# Editing a minibinder against a Klebsiella DUF551 protein

## The starting interface

The starting design was a helical minibinder of 76 residues, set against a DUF551 domain-containing protein from Klebsiella, possibly a single domain of it. All structures and binding outcomes described here were computed, and none was measured.

Target sequence: MPGKWIPVSEQMPVEFEAVIAFDGDQVYGEAMYSSGDGFTIDGYDPCDRVQLQSVTHWMPLPAAPEEVKGE

Starting binder: SEAEYARKAAAQWRNGWRLVRKAFLRRLGRPASDAEIAAVAAELMDRVRRRLPPGELSNDVFYDVFRDVRRRRFAQ

Co-folded model of the target and the binder:
């Protein structure tokens, strides 16, 4: 099933959770939300967080495939 | 609540695995085993937990501790 974009006006993600974010122009596959910094992505050094401006939507990352979980 | 804390803590744990994996690739030029990641991520989360009051999480503390763990384990 295709993922559903969640507007930030309806719901924010769980803090520190990796999410897919959309800022009106670009899709970012490994963003993170925190209440202190908003949506951020890794800079060149992953500890150098880069704030995304104007994130309007997000979605959770997909879970691992079932065959890996079940083994 | 306890459920909310558990969700946030799990998210930080997963982020720790991601960062440790990147550190192995970037600093040592090889993929890490799950055991190697788990050992370093466990140290990271233990030190983060010890720096915060019970039931609290902080990205600032998390990244400060990660920088120190990375320096100690992957110094050139």
């Amino acid at each position: 099933m295709p993922g559903k974009w969640i507007p930030v006006s309806e719901q924010m993600p769980v803090e520190f959770e990796a999410v897919i974010a959309f800022d009106g122009d670009q899709v970012y596959g490994e963003a993170m939300y925190s209440s202190g910094d908003g949506f951020t992505i890794d800079g060149y050094d992953p500890c150098d967080r880069v704030q995304l401006q104007s994130v309007t939507h997000w979605m959770p990352l997909p879970a691992a495939p079932e065959e890996v979980k079940g083994e | 609540s306890e459920a909310e804390y558990a969700r946030k803590a799990a998210a930080q744990w997963r982020n720790g695995w991601r960062l440790v994996r990147k550190a192995f690739l970037r600093r040592l030029g090889r993929p890490a085993s799950d055991a190697e990641i788990a050992a370093v991520a466990a140290e990271l989360m233990d030190r983060v937990r010890r720096r915060l009051p019970p039931g609290e999480l902080s990205n600032d503390v998390f990244y400060d501790v990660f920088r120190d763990v990375r320096r100690r384990r992957f110094a050139q």

The binder met a largely acidic surface with helices 1 and 3. Its K8, A11, Q12, L57 and N59 gathered around the target's F16, with K8 also forming a salt bridge to E15. Farther along helix 1, R18 paired with the target's E30 and D42, and K22 with D42. The target's Y44–D48 loop received L19 and R26 from helix 1 and Y63, F66, R67 and R70 from helix 3.

Each step edited the baseline, meaning the best design up to that point, and was compared with it.

## The acidic patch and the Y44–D48 loop

In step 1, R18W was a probable impairment to binding. The binder's arginine had bridged the target's E30 and D42, although it also lay near the like charge of R49. Tryptophan is bulky and neutral, so it could not replace those salt bridges. The variant could not be placed on the target with confidence, and the baseline stayed.

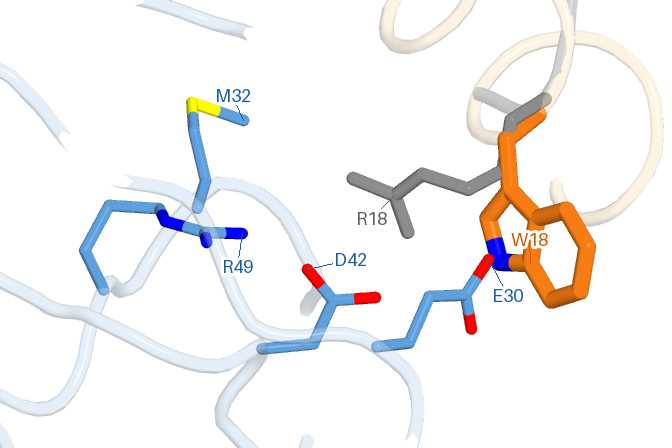
R18W, with the variant laid onto the earlier pose, showing the old side chain in gray, the new one in orange and the target's E30, M32, D42 and R49 in blue. Here and below, any dashes link polar atoms that lie close in one sampled model; the discussion ignores those that don't recur across predictions.

The sequence containing F66W and R70L, in step 2, was predicted to bind more loosely. F66 had rested on the target's C47, and R70 had formed a salt bridge with D45. No reliable pose emerged. The larger ring may have fitted poorly, or leucine may have left D45 without a polar partner, but the two effects could not be separated. Neither edit was kept.

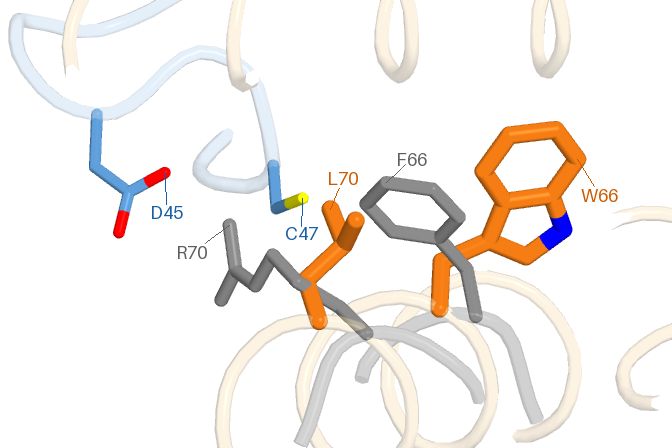
R70L and F66W beside the target's D45 and C47.

## F16 and the contacts of helix 3

Step 3 combined Q12Y with A75G, and the predicted result was far better. Tyrosine lay against the target's F16 as glutamine had, plausibly offering the aromatic ring a broader surface. Position 75, in a loop, had no lasting target contact with either residue. Elsewhere, the binder's K22 came to rest on P46, while K8 left F16. This step alone could not apportion the gain, and both edits entered the baseline.

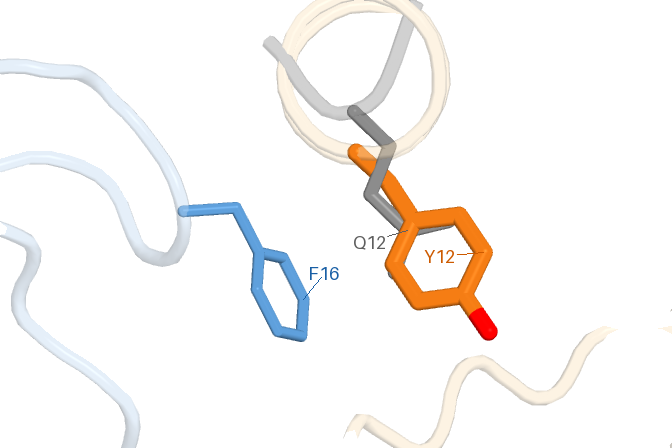
Q12Y next to the target's F16.

Under L57N, in step 4, predicted binding was far worse. The leucine had reached from a binder loop to the target's F16. Asparagine is similar in size but polar, and it probably made a poor neighbour for the ring. The variant had no dependable pose, so leucine was retained.

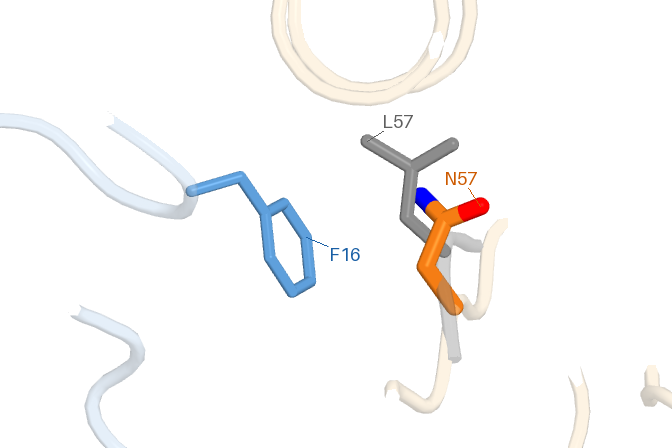
L57N near the target's F16.

Predicted affinity after R70Y, in step 5, stood above that of the baseline. Arginine had paired with the target's D45 and touched C47. Tyrosine exchanged the salt bridge for a hydrogen bond to D45 and lay along D45, P46 and C47. The binder also gained contacts from F66 to P46 and from R18 to E30, and its D60 formed a salt bridge with R49. A ring that covered the loop while still offering a polar group to the aspartate apparently outweighed the lost charge. R70Y was carried forward.

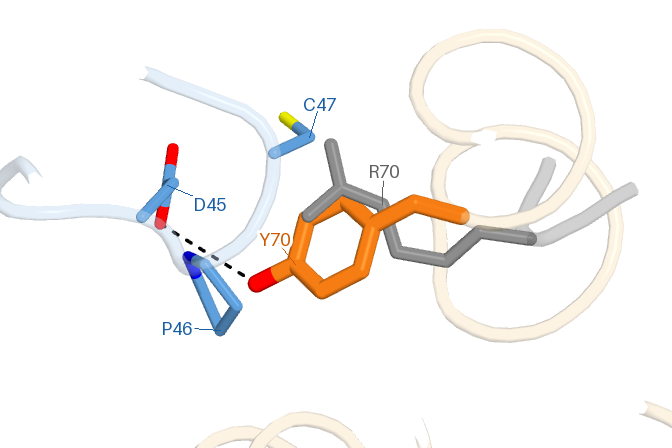
R70Y against the target's D45, P46 and C47.

In step 6, D60Y was a probable impairment, and a large one. The binder's aspartate had sat near the like charge of the target's D37, but it had also paired with R49. Tyrosine removed both interactions and added bulk, and the complex could no longer be modelled confidently. The salt bridge, or the small size of aspartate, may have mattered more than the repulsion. D60 stayed.

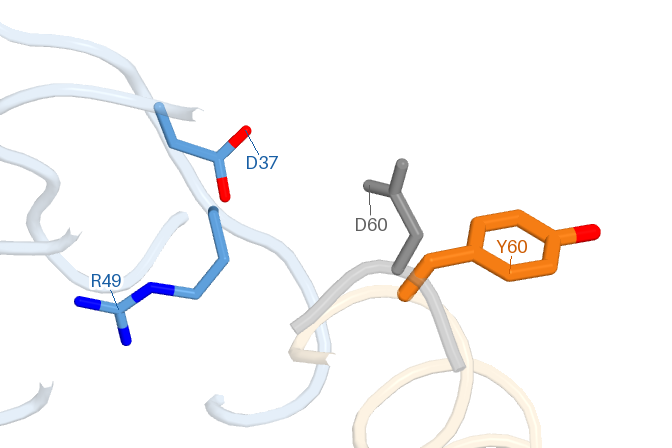
D60Y with the target's D37 and R49.

## Helix 1 along the target

The sequence containing R7H and R18M, in step 7, was predicted to bind far more loosely. The binder's R7 had touched the target's V14 and paired with E17, whereas histidine held no steady contact. Methionine at binder position 18 lay on M32 but gave up the salt bridges to E30 and D42. The binder's K22 picked up E30, yet its K8 and D60 lost their bridges to E15 and R49. Removing positive charge opposite an acidic surface was a likely cause, though neither edit could be blamed alone. Both were dropped.

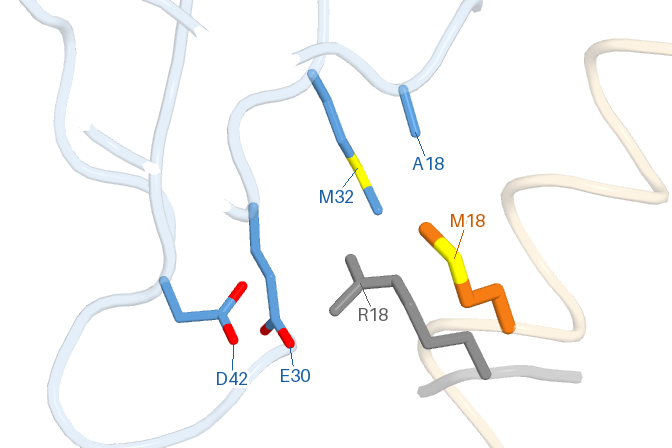
R18M among the target's A18, E30, M32 and D42.

Step 8 made the reversion Y12Q, and the prediction, in a word, was worse. Tyrosine had sat against the target's F16, and glutamine only grazed it. The binder's K8 returned to F16 and other contacts shifted, including the loss of Y63 from C47. Because G75 remained in place, this step isolated a benefit of tyrosine, which probably contributed to the gain in step 3. The baseline kept Y12.

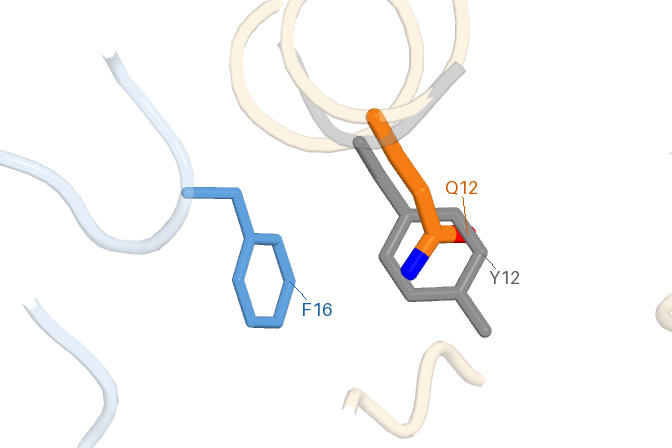
Y12Q beside the target's F16.

Under K8R and R71H, in step 9, predicted binding was better. Lysine had touched the target's V14 and E15. Arginine preserved the salt bridge to E15 and shifted its packing from V14 to F16, where its flat guanidinium group may have suited the ring. H71 brushed C47, whereas R71 had lacked a steady partner, and the binder's R26 gained contact with Y44. Credit could not be divided, and both edits joined the baseline.

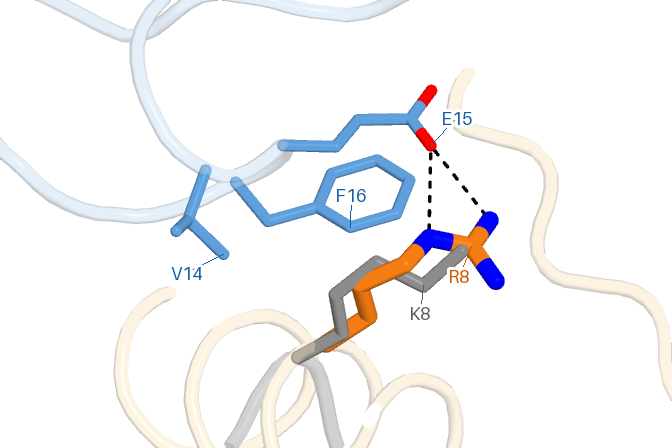
K8R with the target's V14, E15 and F16.

Predicted affinity after W17R, in step 10, stood above that of the baseline. Neither side chain at this binder position held a steady contact with the target, so the contacts did not explain the gain. Added positive charge may have favored the acidic target from a distance, but this remained conjecture. The edit was kept.

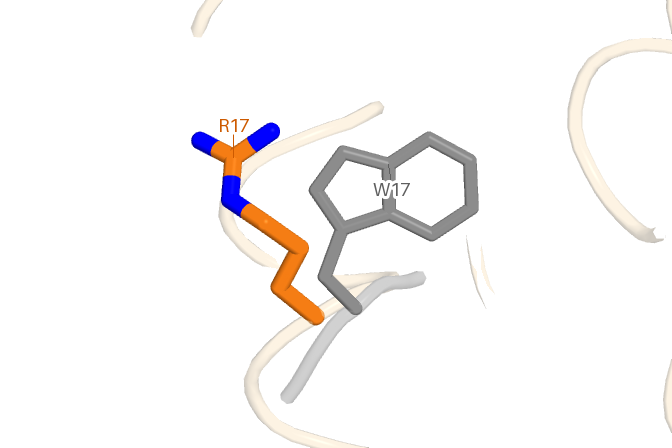
W17R, with no target residue close enough to be drawn.

## The V14–E17 loop and the binder's arginines

In step 11, A11E with R27A was a probable impairment. Glutamate touched the target's F16 and E17 as alanine had, but it brought negative charge to an already acidic loop. The binder's R8 and R14 lost their salt bridges to E15 and E17, respectively, and L19 left P46. R27A removed a positive charge and a glancing contact with the target's D45, so either edit could have contributed. The pair was set aside.

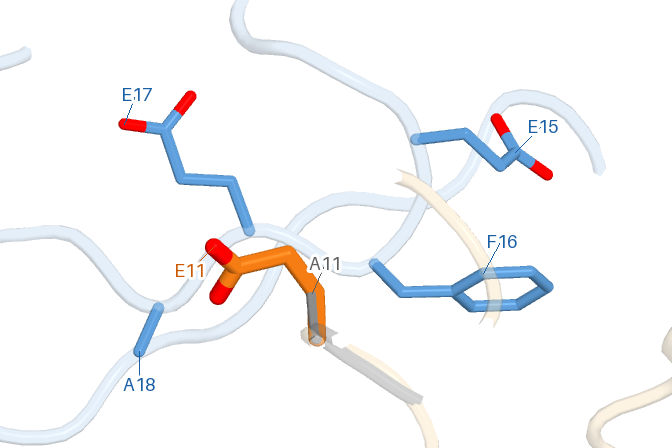
A11E facing the target's E15, F16, E17 and A18.

The sequence containing A11H, in step 12, was predicted to bind far more loosely. Histidine kept alanine's contacts with the target's F16 and E17 and added V14. However, the salt bridges from the binder's R8 and R14 disappeared again, and its R18 sat near the like charge of R49. Since this edit came alone, it suggested that extra bulk at position 11 could disturb the neighbouring charge pairs even without adding negative charge. Alanine was retained.

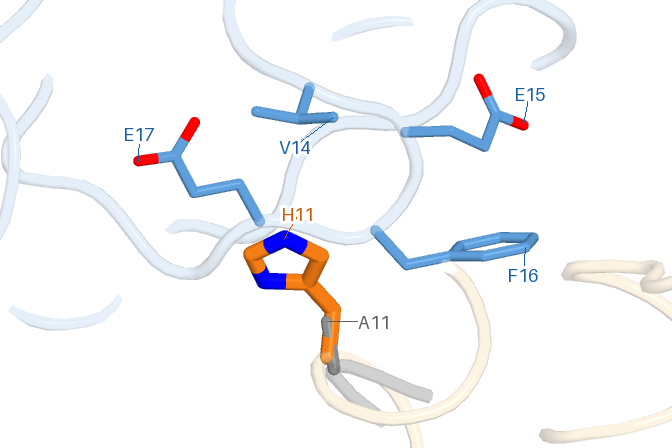
A11H against the target's V14, E15, F16 and E17.

The predicted verdict on R8Y, in step 13, was far worse. Tyrosine still lay on the target's E15 and F16, but it could not form arginine's salt bridge. The binder's A11 and R14 also lost their hold on E17, and Y63 left C47. Packing alone appeared insufficient at position 8, and the baseline kept arginine.

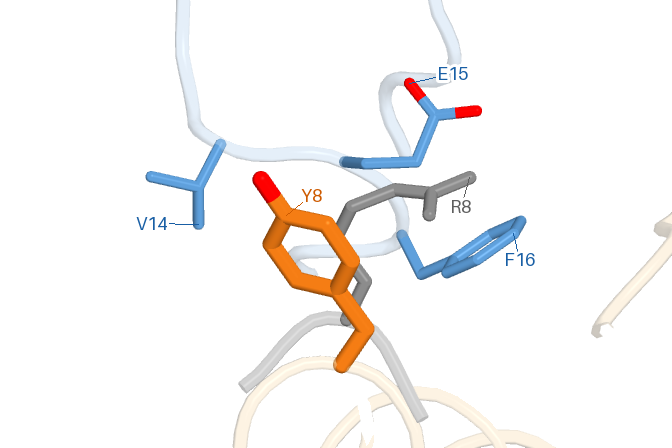
R8Y beside the target's V14, E15 and F16.

Under R8E and Y12I, in step 14, predicted binding was far worse. Glutamate remained against the target's E15 and F16, replacing an attractive charge pair with a presumably repulsive one. Isoleucine still touched F16 but had no aromatic ring. The binder's A11 and R14 again lost E17, and R26 left P46. The charge reversal fitted the lesson of step 13, although Y12I may have added to the loss. Neither edit was kept.

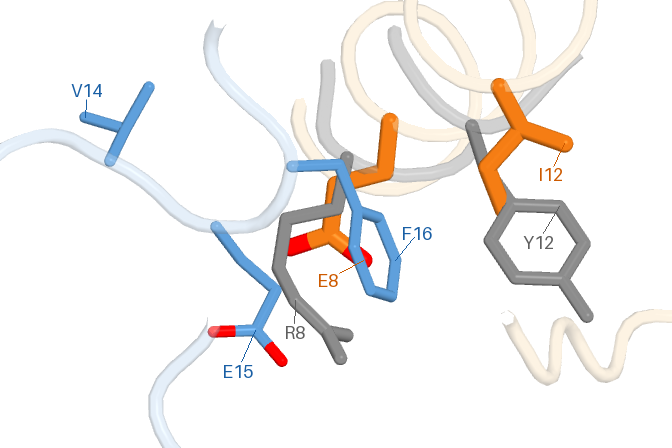
R8E and Y12I near the target's V14, E15 and F16.

Predicted affinity after A11M and R26Y, in step 15, stood far below that of the baseline. Methionine kept alanine's contact with the target's E17 but lost F16, and the salt bridges from the binder's R8 and R14 were once more absent. Tyrosine spread over the target's Y44, D45 and P46 but lacked the hydrogen bond that R26 had made to the Y44 backbone. Crowding at one site and a lost polar contact at the other were both plausible causes. The baseline was unchanged.

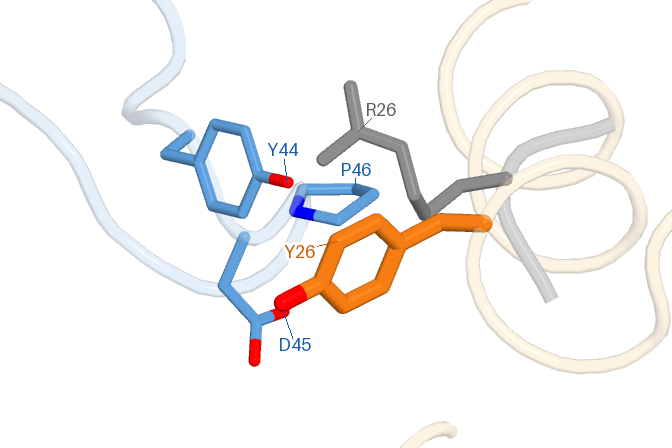
R26Y along the target's Y44, D45 and P46.

In step 16, A11E with R26N was a probable impairment. Glutamate again lay on the target's F16 and E17, and the binder's R8 and R14 again lost their salt bridges. The shorter asparagine only skimmed Y44 and P46 and did not make arginine's backbone hydrogen bond. The resemblance to step 11 pointed toward A11E without isolating it, and both edits were dropped.

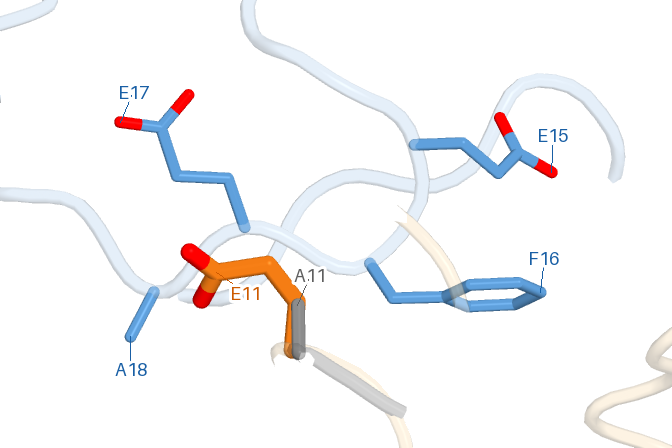
A11E with the target's E15, F16, E17 and A18.

The sequence containing A11V and Y12E, in step 17, was predicted to bind far more loosely. Where alanine had sat against the target's F16 and E17, valine made only faint contact with F16, A18 and M32. Glutamate at position 12 had no lasting contact in place of tyrosine's with F16, and the binder's R8 and R14 lost their salt bridges. A branched side chain and a new negative charge may together have unseated this end of the helix. The baseline stayed.

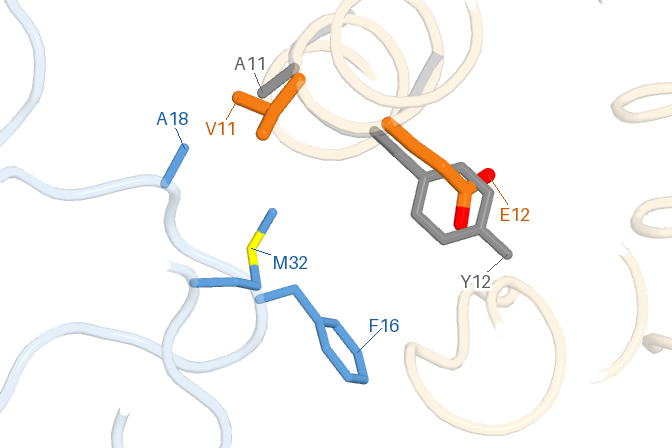
A11V and Y12E near the target's F16, A18 and M32, with the old binder laid onto the new pose.

Step 18 combined R18S with R67Y, and the predicted result was far worse. The binder's R18 had bridged the target's E30 and D42. R67 had lain on C47, hydrogen-bonded to its backbone and paired with D48, despite the nearby charge of R49. Neither serine nor tyrosine could supply those salt bridges, and no trustworthy pose was obtained. The loss could not be assigned to one edit, and neither was kept.

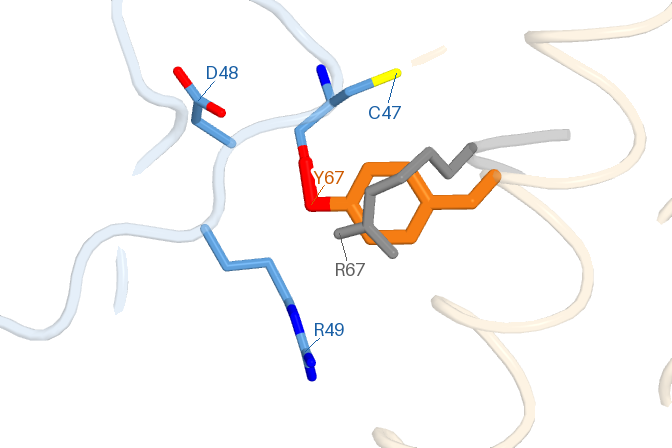
R67Y beside the target's C47, D48 and R49.

## What the target wants from a binder

The best design was the baseline established in step 10, carrying K8R, Q12Y, W17R, R70Y, R71H and A75G. It was predicted to bind far better than the start, with a confidently modelled interface.

Final binder: SEAEYARRAAAYWRNGRRLVRKAFLRRLGRPASDAEIAAVAAELMDRVRRRLPPGELSNDVFYDVFRDVYHRRFGQ

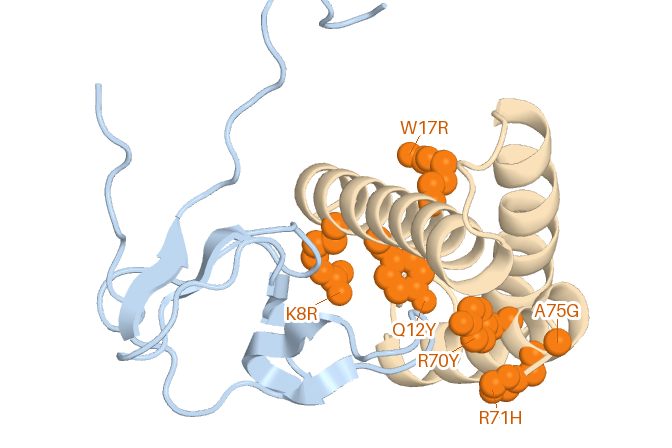
The final complex, with the target in pale blue, the binder in pale orange and the side chains that differ from the start as orange spheres.

Around the target's F16, the predictions favored tyrosine at binder position 12, hydrophobic leucine at 57 and a small alanine at 11. Every larger residue tried at 11 accompanied the loss of neighbouring salt bridges, although only histidine was tested alone. Along the target's D45–C47 stretch, they favored a tyrosine at 70 that could both pack and hydrogen-bond.

The predictions also favored matched charges, with arginine at binder position 8 facing E15, arginine at 18 facing E30 and D42, and aspartate at 60 facing R49. The binder's R26 and R67 reached the backbone of the target's Y44–D48 loop, but they were changed only alongside other edits, so the case for them was weaker. Its R14 and K22 made further salt bridges and were never edited.

The changes to avoid, on these predictions, were added bulk at position 11, acidic residues opposite the target's E15–E17 stretch, a small polar residue in place of leucine at 57, and the replacement of the charged residues at 8, 18 or 60 with aromatic rings.